Shaping a nanobody against GutM

The nanobody covers a short strand of GutM, a transcriptional regulator from Eubacteriales, along with two neighboring helices and the chain's tail. All structures and outcomes here are computed predictions, untested by experiment.

Target: MNSALMFGICLAAALFLQTWGSLVQYRRVTRDYQEIRKRNAVVSVGKSTYRGMNRTAVLGFNSSGILNEAYILSGITVFAKLKPLSGHDGEHYSAVKDYYSKDKRMACVVQAVRYMEGSYD

Starting nanobody: QVKLQESGGGLVQPGESLTLSCAVSVRGFSHFTLGWYRQAPGKQREMVASISSGGSTKYLDSVKGRFTVSRDNTKNTVKLQMNSLKPEDTAIYYCNADRRLDDNEVVYWGQGTQVTVSS

The two are predicted to dock like this:
């Protein structure tokens, strides 16, 4: 097997492993999200970009708008997962929005609250 | 602050009918996909019927022909007409409102209403 053919096989194998890893990560994140949707009276998803990286916030509230749980997903690599965002349990959505209002890293959280508030545009 | 309120549940005998209704207090109701889900004890919550913003409907196979979902965009309500009820339909029925716009989503659930079909 010559060097050019070996390089092509290695490249194809690398692309396959990347695609397979992305599929596994997608299924894991989707499963976790579906469970979050079922256990909260309101679930809101907001997305933003920070320094070229996509960030997604998933916020779960009770029927009174009190935060039950929150998660951040950054990027789409095989290591990306919904990571808990702590420190706001029991807070009203308006307090969560105000806390992050000037934090560009967490613009996805503000966007998720805006969507929960009905500010769809 | 309750966004979705189900009503119309109860105890009925096999073969009888019930109409579930859900009052949906959200901005832009006409843009939401509305649905009915149910959860029997010890089972996972499952979609029973849904109706898109454009009026397209989907049904769980086991309820097709017996259940009809409808929406009223002027009254902000979604209804589930349940005919020919069977003991297998016994569950808590939840109203759901879901809006997706590009990369954003908001999902609202009601508290649920009990439907019991017994002989």
């Amino acid at each position: 097997m010559n060097s050019a053919l070996m390089f092509g096989i290695c490249l194809a194998a690398a692309l396959f492993l990347q695609t397979w890893g992305s599929l596994v990560q997608y299924r894991r994140v989707t499963r976790d999200y579906q469970e979050i949707r079922k256990r909260n009276a309101v679930v809101s998803v907001g997305k933003s970009t920070y320094r070229g990286m996509n960030r997604t916030a998933v916020l779960g509230f009770n029927s009174s708008g009190i935060l039950n749980e929150a998660y951040i997903l950054s990027g789409i690599t095989v290591f990306a997962k919904l990571k808990p965002l702590s420190g706001h349990d029991g807070e009203h959505y308006s307090a969560v929005k105000d806390y992050y209002s000037k934090d560009k890293r967490m613009a996805c959280v503000v966007q998720a609250v805006r969507y929960m508030e009905g500010s769809y545009d | 602050q309750v966004k979705l309120q189900e009503s119309g549940g109860g105890l009925v005998q096999p073969g009888e009918s019930l109409t579930l209704s859900c009052a949906v207090s959200v901005r832009g109701f006409s843009h939401f996909t509305l649905g009915w889900y149910r959860q029997a004890p010890g089972k996972q919550r499952e979609m029973v019927a849904s109706i898109s913003s454009g009026g397209s409907t989907k049904y769980l196979d086991s309820v097709k022909g017996r259940f009809t979902v409808s929406r009223d965009n002027t009254k902000n309500t979604v209804k589930l007409q349940m005919n020919s009820l069977k003991p297998e339909d016994t569950a808590i029925y939840y109203c759901n409102a879901d809006r997706r716009l590009d990369d954003n989503e908001v999902v609202y659930w009601g508290q649920g209403t009990q439907v019991t079909v017994s002989s």

Numbering runs sequentially along each chain, not by an antibody scheme. Residues are the nanobody's unless marked as the target's or GutM's. Its CDR3 loop, including positions 98–108, pairs backbones with the target strand. Each mutant is made from, and compared with, the best design so far.

1. Q: F32 in CDR1 grazes target Y120, D98 salt-bridges target R37, and R100 sits near that same positive charge. May I ask whether F32→E + D98→E + R100→L is bad news for predicted binding? A: Neither good nor bad, so the start stays. E98 retains the bridge, while E32 and L100 make no steady contact. Losing E105's salt bridge may offset the relief from repulsion.

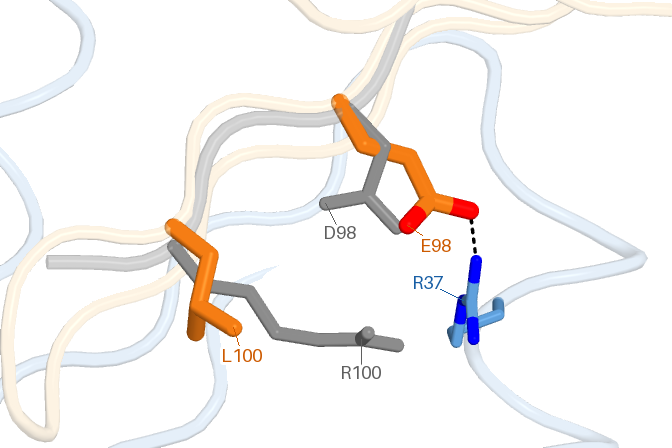
D98→E + R100→L near target R37, with old side chains gray, new ones orange and target residues blue. Only one of the repeated predictions is pictured each time, with dashes for its possible hydrogen bonds; a bond that most other predictions lack is treated as absent in the text.

2. Q: N104 hydrogen-bonds to target K47's backbone, and both it and V106 rest on target Y115. What's the predicted binding outcome of N104→L + V106→I? A: No meaningful shift, and neither is kept. L104 adds target G46 and Q111, and I106 adds target S44 and M116. Broader packing perhaps only balances the lost hydrogen bonding.

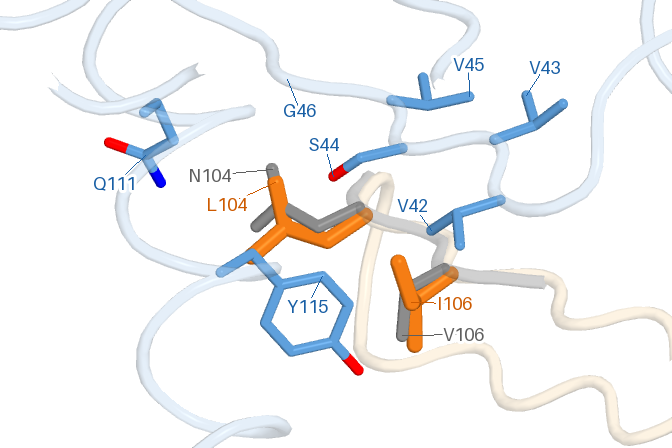
N104→L + V106→I beside target S44, G46, Q111 and Y115.

3. Q: L101 lies against target Y115, hydrogen-bonding to it through its own backbone, and D103 touches target K47. True or false: L101→I + D103→Y would cost some predicted binding. A: True, so both go. The same contacts persist and leave the loss unexplained, though tyrosine gives up a negative charge beside lysine.

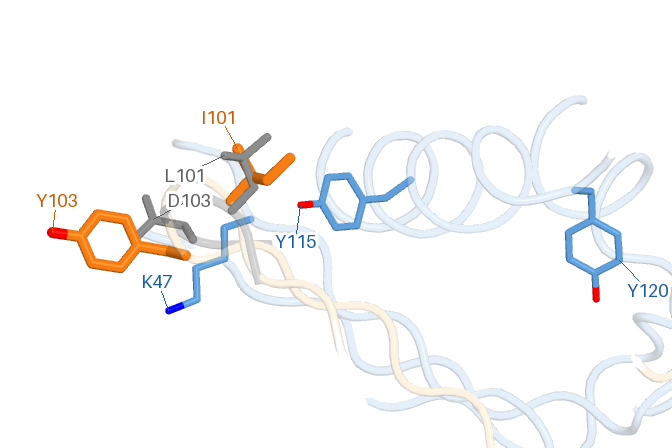
L101→I + D103→Y beside target K47 and Y115.

4. Q: D98 and E105 salt-bridge target R37, which V107 touches. E105 also hydrogen-bonds to target Y33, and 105 and 107 pair backbones with target V45 and V43. D98→E + E105→S + V107→F: keep or toss? A: Keep all three; predicted binding improves. Both bridges vanish but the pairing holds, F107 lies against the arginine, and framework Y37 hydrogen-bonds to it. An aromatic face may suit this arginine better than crowded acids, although no mutation is isolated.

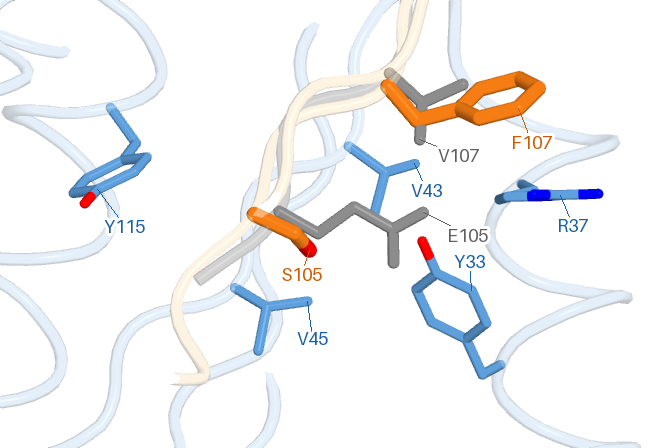
E105→S + V107→F beside target Y33, R37, V43 and V45.

5. Q: D103 and N104 contact target K47, and F107 covers target R37. Is D103→G + N104→R + F107→Y bad news for predicted binding? A: Yes, very bad; it is discarded. Y107 keeps its contacts, but G103 barely reaches the target, and R104 and Y37 lose their hydrogen bonds. Swapping an acid for a nearby base may be unwelcome beside the lysine.

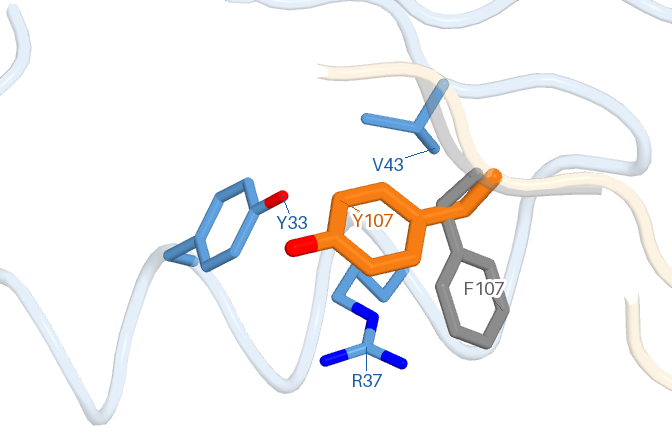
F107→Y beside target Y33, R37 and V43.

6. Q: R99 touches target Y120, F107 target R37, and Y108 target V42, while also hydrogen-bonding to target M116's backbone. What's the predicted outcome of R99→Y + F107→R + Y108→F? A: A large reduction, with no reliable placement on GutM; none is kept. Plausibly, R107 repels the target's arginine and F108 misses its hydroxyl.

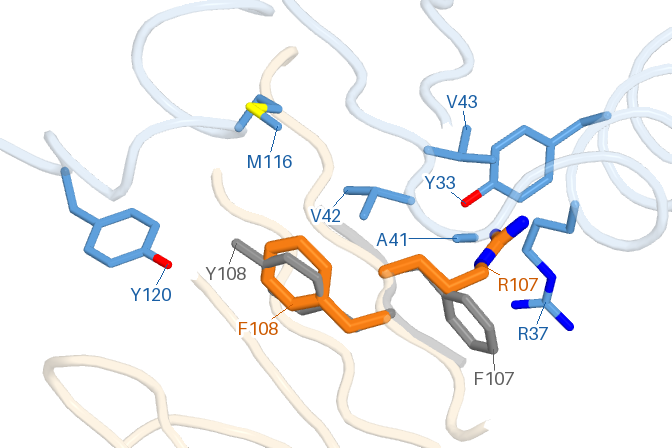
F107→R + Y108→F, overlaid on the earlier design's pose, near target R37, V42 and M116.

7. Q: V106 nestles against target S44 and Y115, and F107 pairs with target V43. True or false: V106→P + F107→L would cost predicted binding. A: True, heavily, so both go. The model cannot dock this mutant convincingly. Proline may distort the paired strand, and leucine lacks the aromatic face.

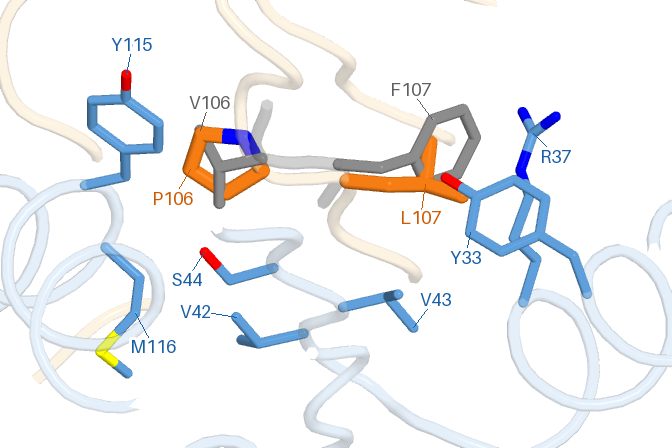
V106→P + F107→L beside target R37, V43, S44 and Y115.

8. Q: G54 in CDR2 has no steady contact, E98 brushes target Y33 and R37, and S105 pairs with target V45. G54→E + E98→D + S105→E: keep or toss? A: Toss; predicted binding worsens. E105 regains its salt bridge and hydrogen bond, but E54 and D98 hold nothing, and Y37 releases target R37. The glutamate may compete with that tyrosine.

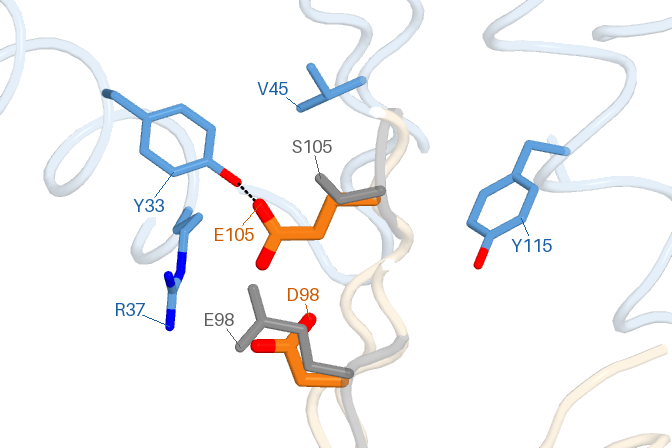
E98→D + S105→E beside target Y33, R37 and V45.

9. Q: R27 in CDR1 skims target G118 and Y120, while S105 makes only its backbone pairing. Might R27→K + S105→E be bad news for predicted binding? A: Yes, severely, and it is dropped. K27 engages target S119 and E105 hydrogen-bonds to target Y33, though R99 leaves target Y120. These contacts hardly explain the fall, but glutamate at 105 now features in two losses.

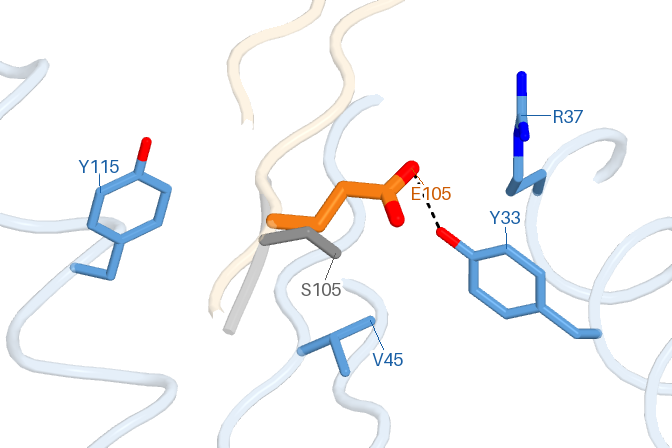
S105→E beside target Y33, R37 and V45.

10. Q: N104 still bonds to target K47's backbone, and V106 touches target S44 and Y115. What's the predicted outcome of N104→L + V106→I on this newer background? A: A large reduction; neither is kept. I106 touches more of GutM, but the hydrogen bonds from 104 and Y37 disappear. The pair was neutral in mutant 2, so its effect appears to depend on the surrounding loop.

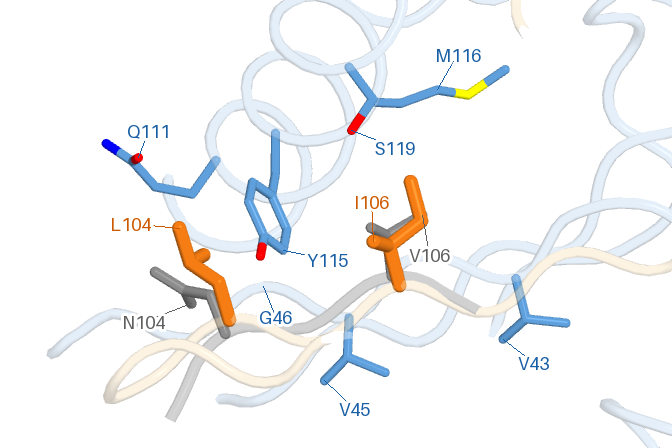
N104→L + V106→I beside target V45, Y115 and M116.

11. Q: L101 contacts target Y115, and D103 target K47. True or false: L101→F + D103→W would cost predicted binding. A: True, by a lot, so both go. The rings keep those partners, but 101's backbone hydrogen bond is lost and R99 leaves target Y120. This turn may accommodate bulk poorly.

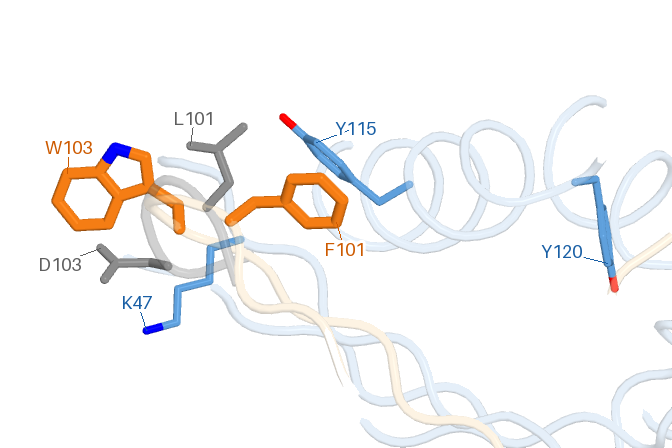
L101→F + D103→W beside target K47, Y115 and Y120.

12. Q: F32 leans on target Y120, E98 brushes target R37, and S105 pairs with target V45. F32→Y + E98→D + S105→F: keep or toss? A: Toss; predicted binding worsens sharply, and no dependable complex emerges. A ring at 105 might crowd F107, though the three effects cannot be separated.

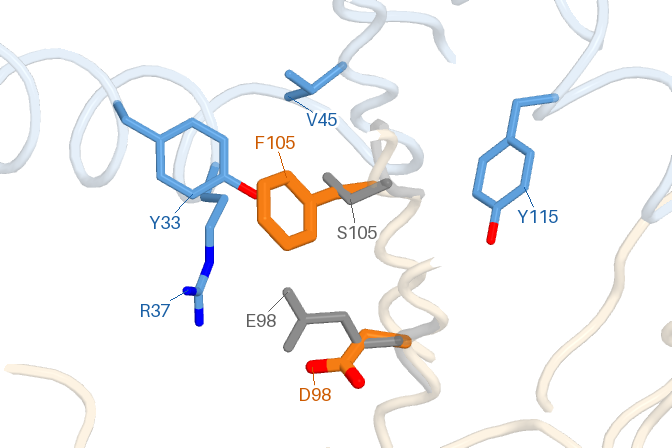
E98→D + S105→F beside target Y33, R37 and V45.

13. Q: R99 touches target Y120, and L101 both touches and hydrogen-bonds to target Y115. Would R99→L + L101→N be bad news for predicted binding? A: No, it's good news, and both are kept. L99 and N101 both lie against target Y115, while V2 and R27 engage target S119. Contacts with target K47 and 101's hydrogen bond are lost, but the shorter, nonpolar L99 may let the target's tail settle closer.

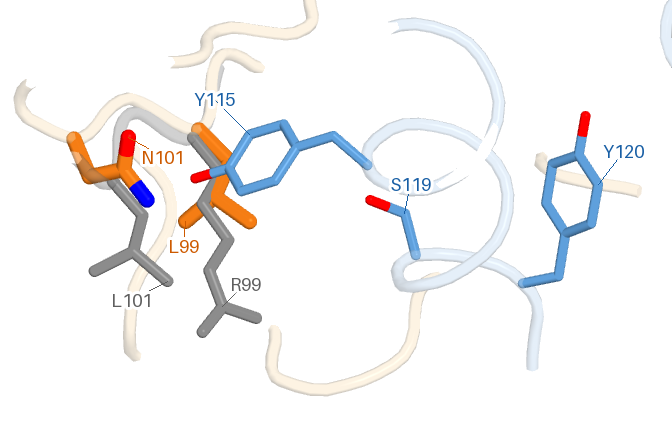
R99→L + L101→N beside target Y115, S119 and Y120.

14. Q: F32 only grazes target S119, and S52 in CDR2 makes no steady contact. What's the predicted outcome of F32→W + S52→T? A: An improvement, and both carry forward. W32 presses on target S119, although Y108 loses its bond to target M116. T52 stays clear of GutM, so the larger ring is the likelier, unproven, cause.

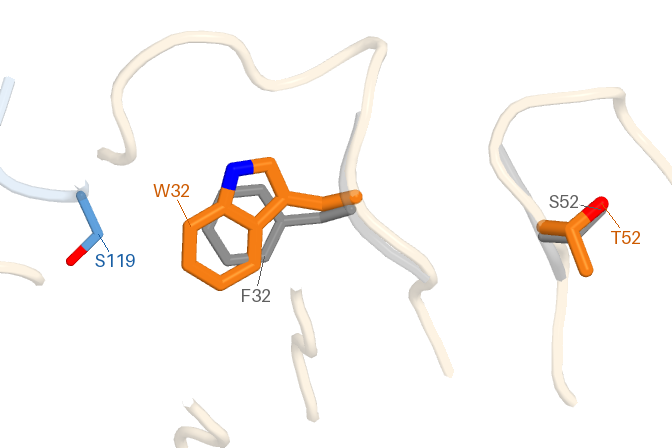
F32→W + S52→T, with target S119.

15. Q: R27 hydrogen-bonds to the backbones of target S119 and Y120, and V106 sits among target S44, Y115 and M116. True or false: R27→N + V106→R would cost predicted binding. A: True, so both go. N27 lets go, R106 retains only target Y115, and W32 and L99 lose their packing. A long, charged side chain probably fits poorly in valine's place.

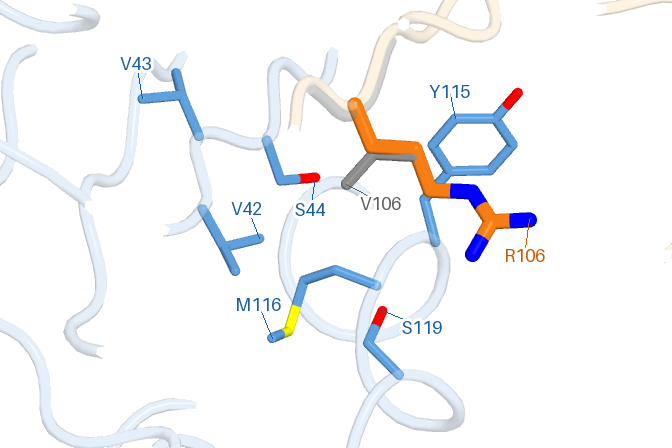
V106→R beside target S44, Y115 and M116.

16. Q: V106 touches target Y115 and M116, F107 covers target R37, and Y108 contacts target V42 and S119. V106→Y + F107→H + Y108→N: keep or toss? A: Toss; predicted binding falls steeply and the binding position becomes uncertain. Crowding at 106 and smaller, polar neighbors may disrupt the strand's packing.

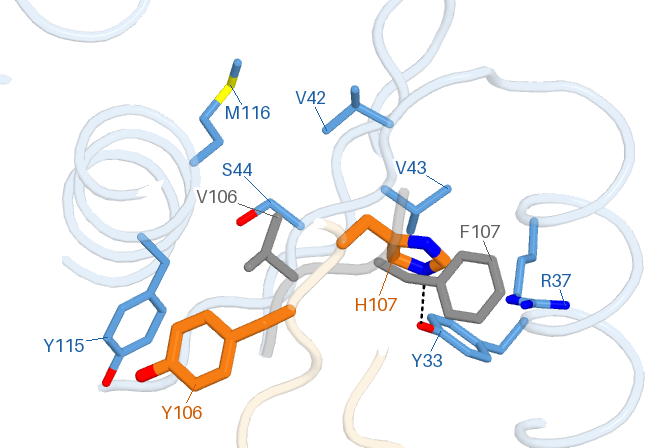
V106→Y + F107→H beside target R37, V43, Y115 and M116.

17. Q: N101 and N104 both rest on target Y115. May I ask whether N101→F + N104→S is bad news for predicted binding? A: Yes, and it is dropped. Both retain that contact and F101 also reaches target Y120, but V2 loses the tail and R27's backbone pairing shifts to target G118. The ring may nudge the tail aside.

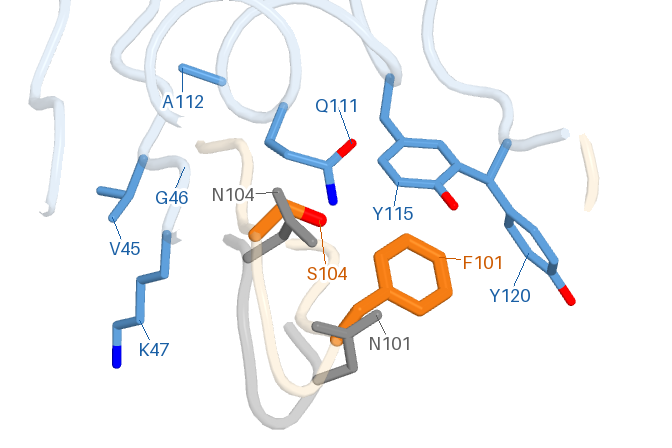
N101→F + N104→S beside target Y115 and Y120.

The best design overall is mutant 14, carrying F32→W + S52→T + D98→E + R99→L + L101→N + E105→S + V107→F. Its modelled interface is confident, and it is predicted to bind far better than the start.

Final nanobody: QVKLQESGGGLVQPGESLTLSCAVSVRGFSHWTLGWYRQAPGKQREMVASITSGGSTKYLDSVKGRFTVSRDNTKNTVKLQMNSLKPEDTAIYYCNAELRNDDNSVFYWGQGTQVTVSS

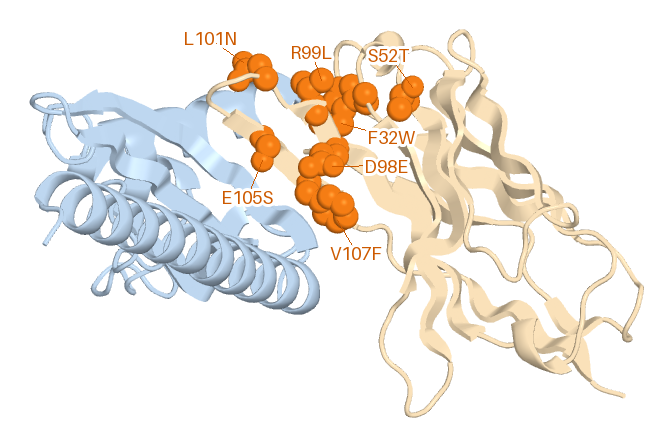
The whole final complex, with GutM pale blue, the nanobody pale orange and side chains differing from the start as orange spheres.

The predictions favor backbone pairing from D103, S105, F107 and W109 to target K47, V45, V43 and A41, respectively. Around target R37, they favor small serine at 105, phenylalanine at 107 and a hydrogen bond from Y37. Target Y115 suits modest, uncharged side chains: L99, N101, N104 and V106. Y108 supplies a ring for target V42 and a hydroxyl for target S119, while V2, R27 and the broad ring of W32 hold the tail.

The predictions disfavor bulk at 101, giving up aspartate at 103, restoring glutamate at 105, and proline, arginine or tyrosine at 106. Every mutant replacing F107 also fares far worse. Since mutations always come in groups, these preferences are inferences, and extra contacts alone do not ensure better predicted binding.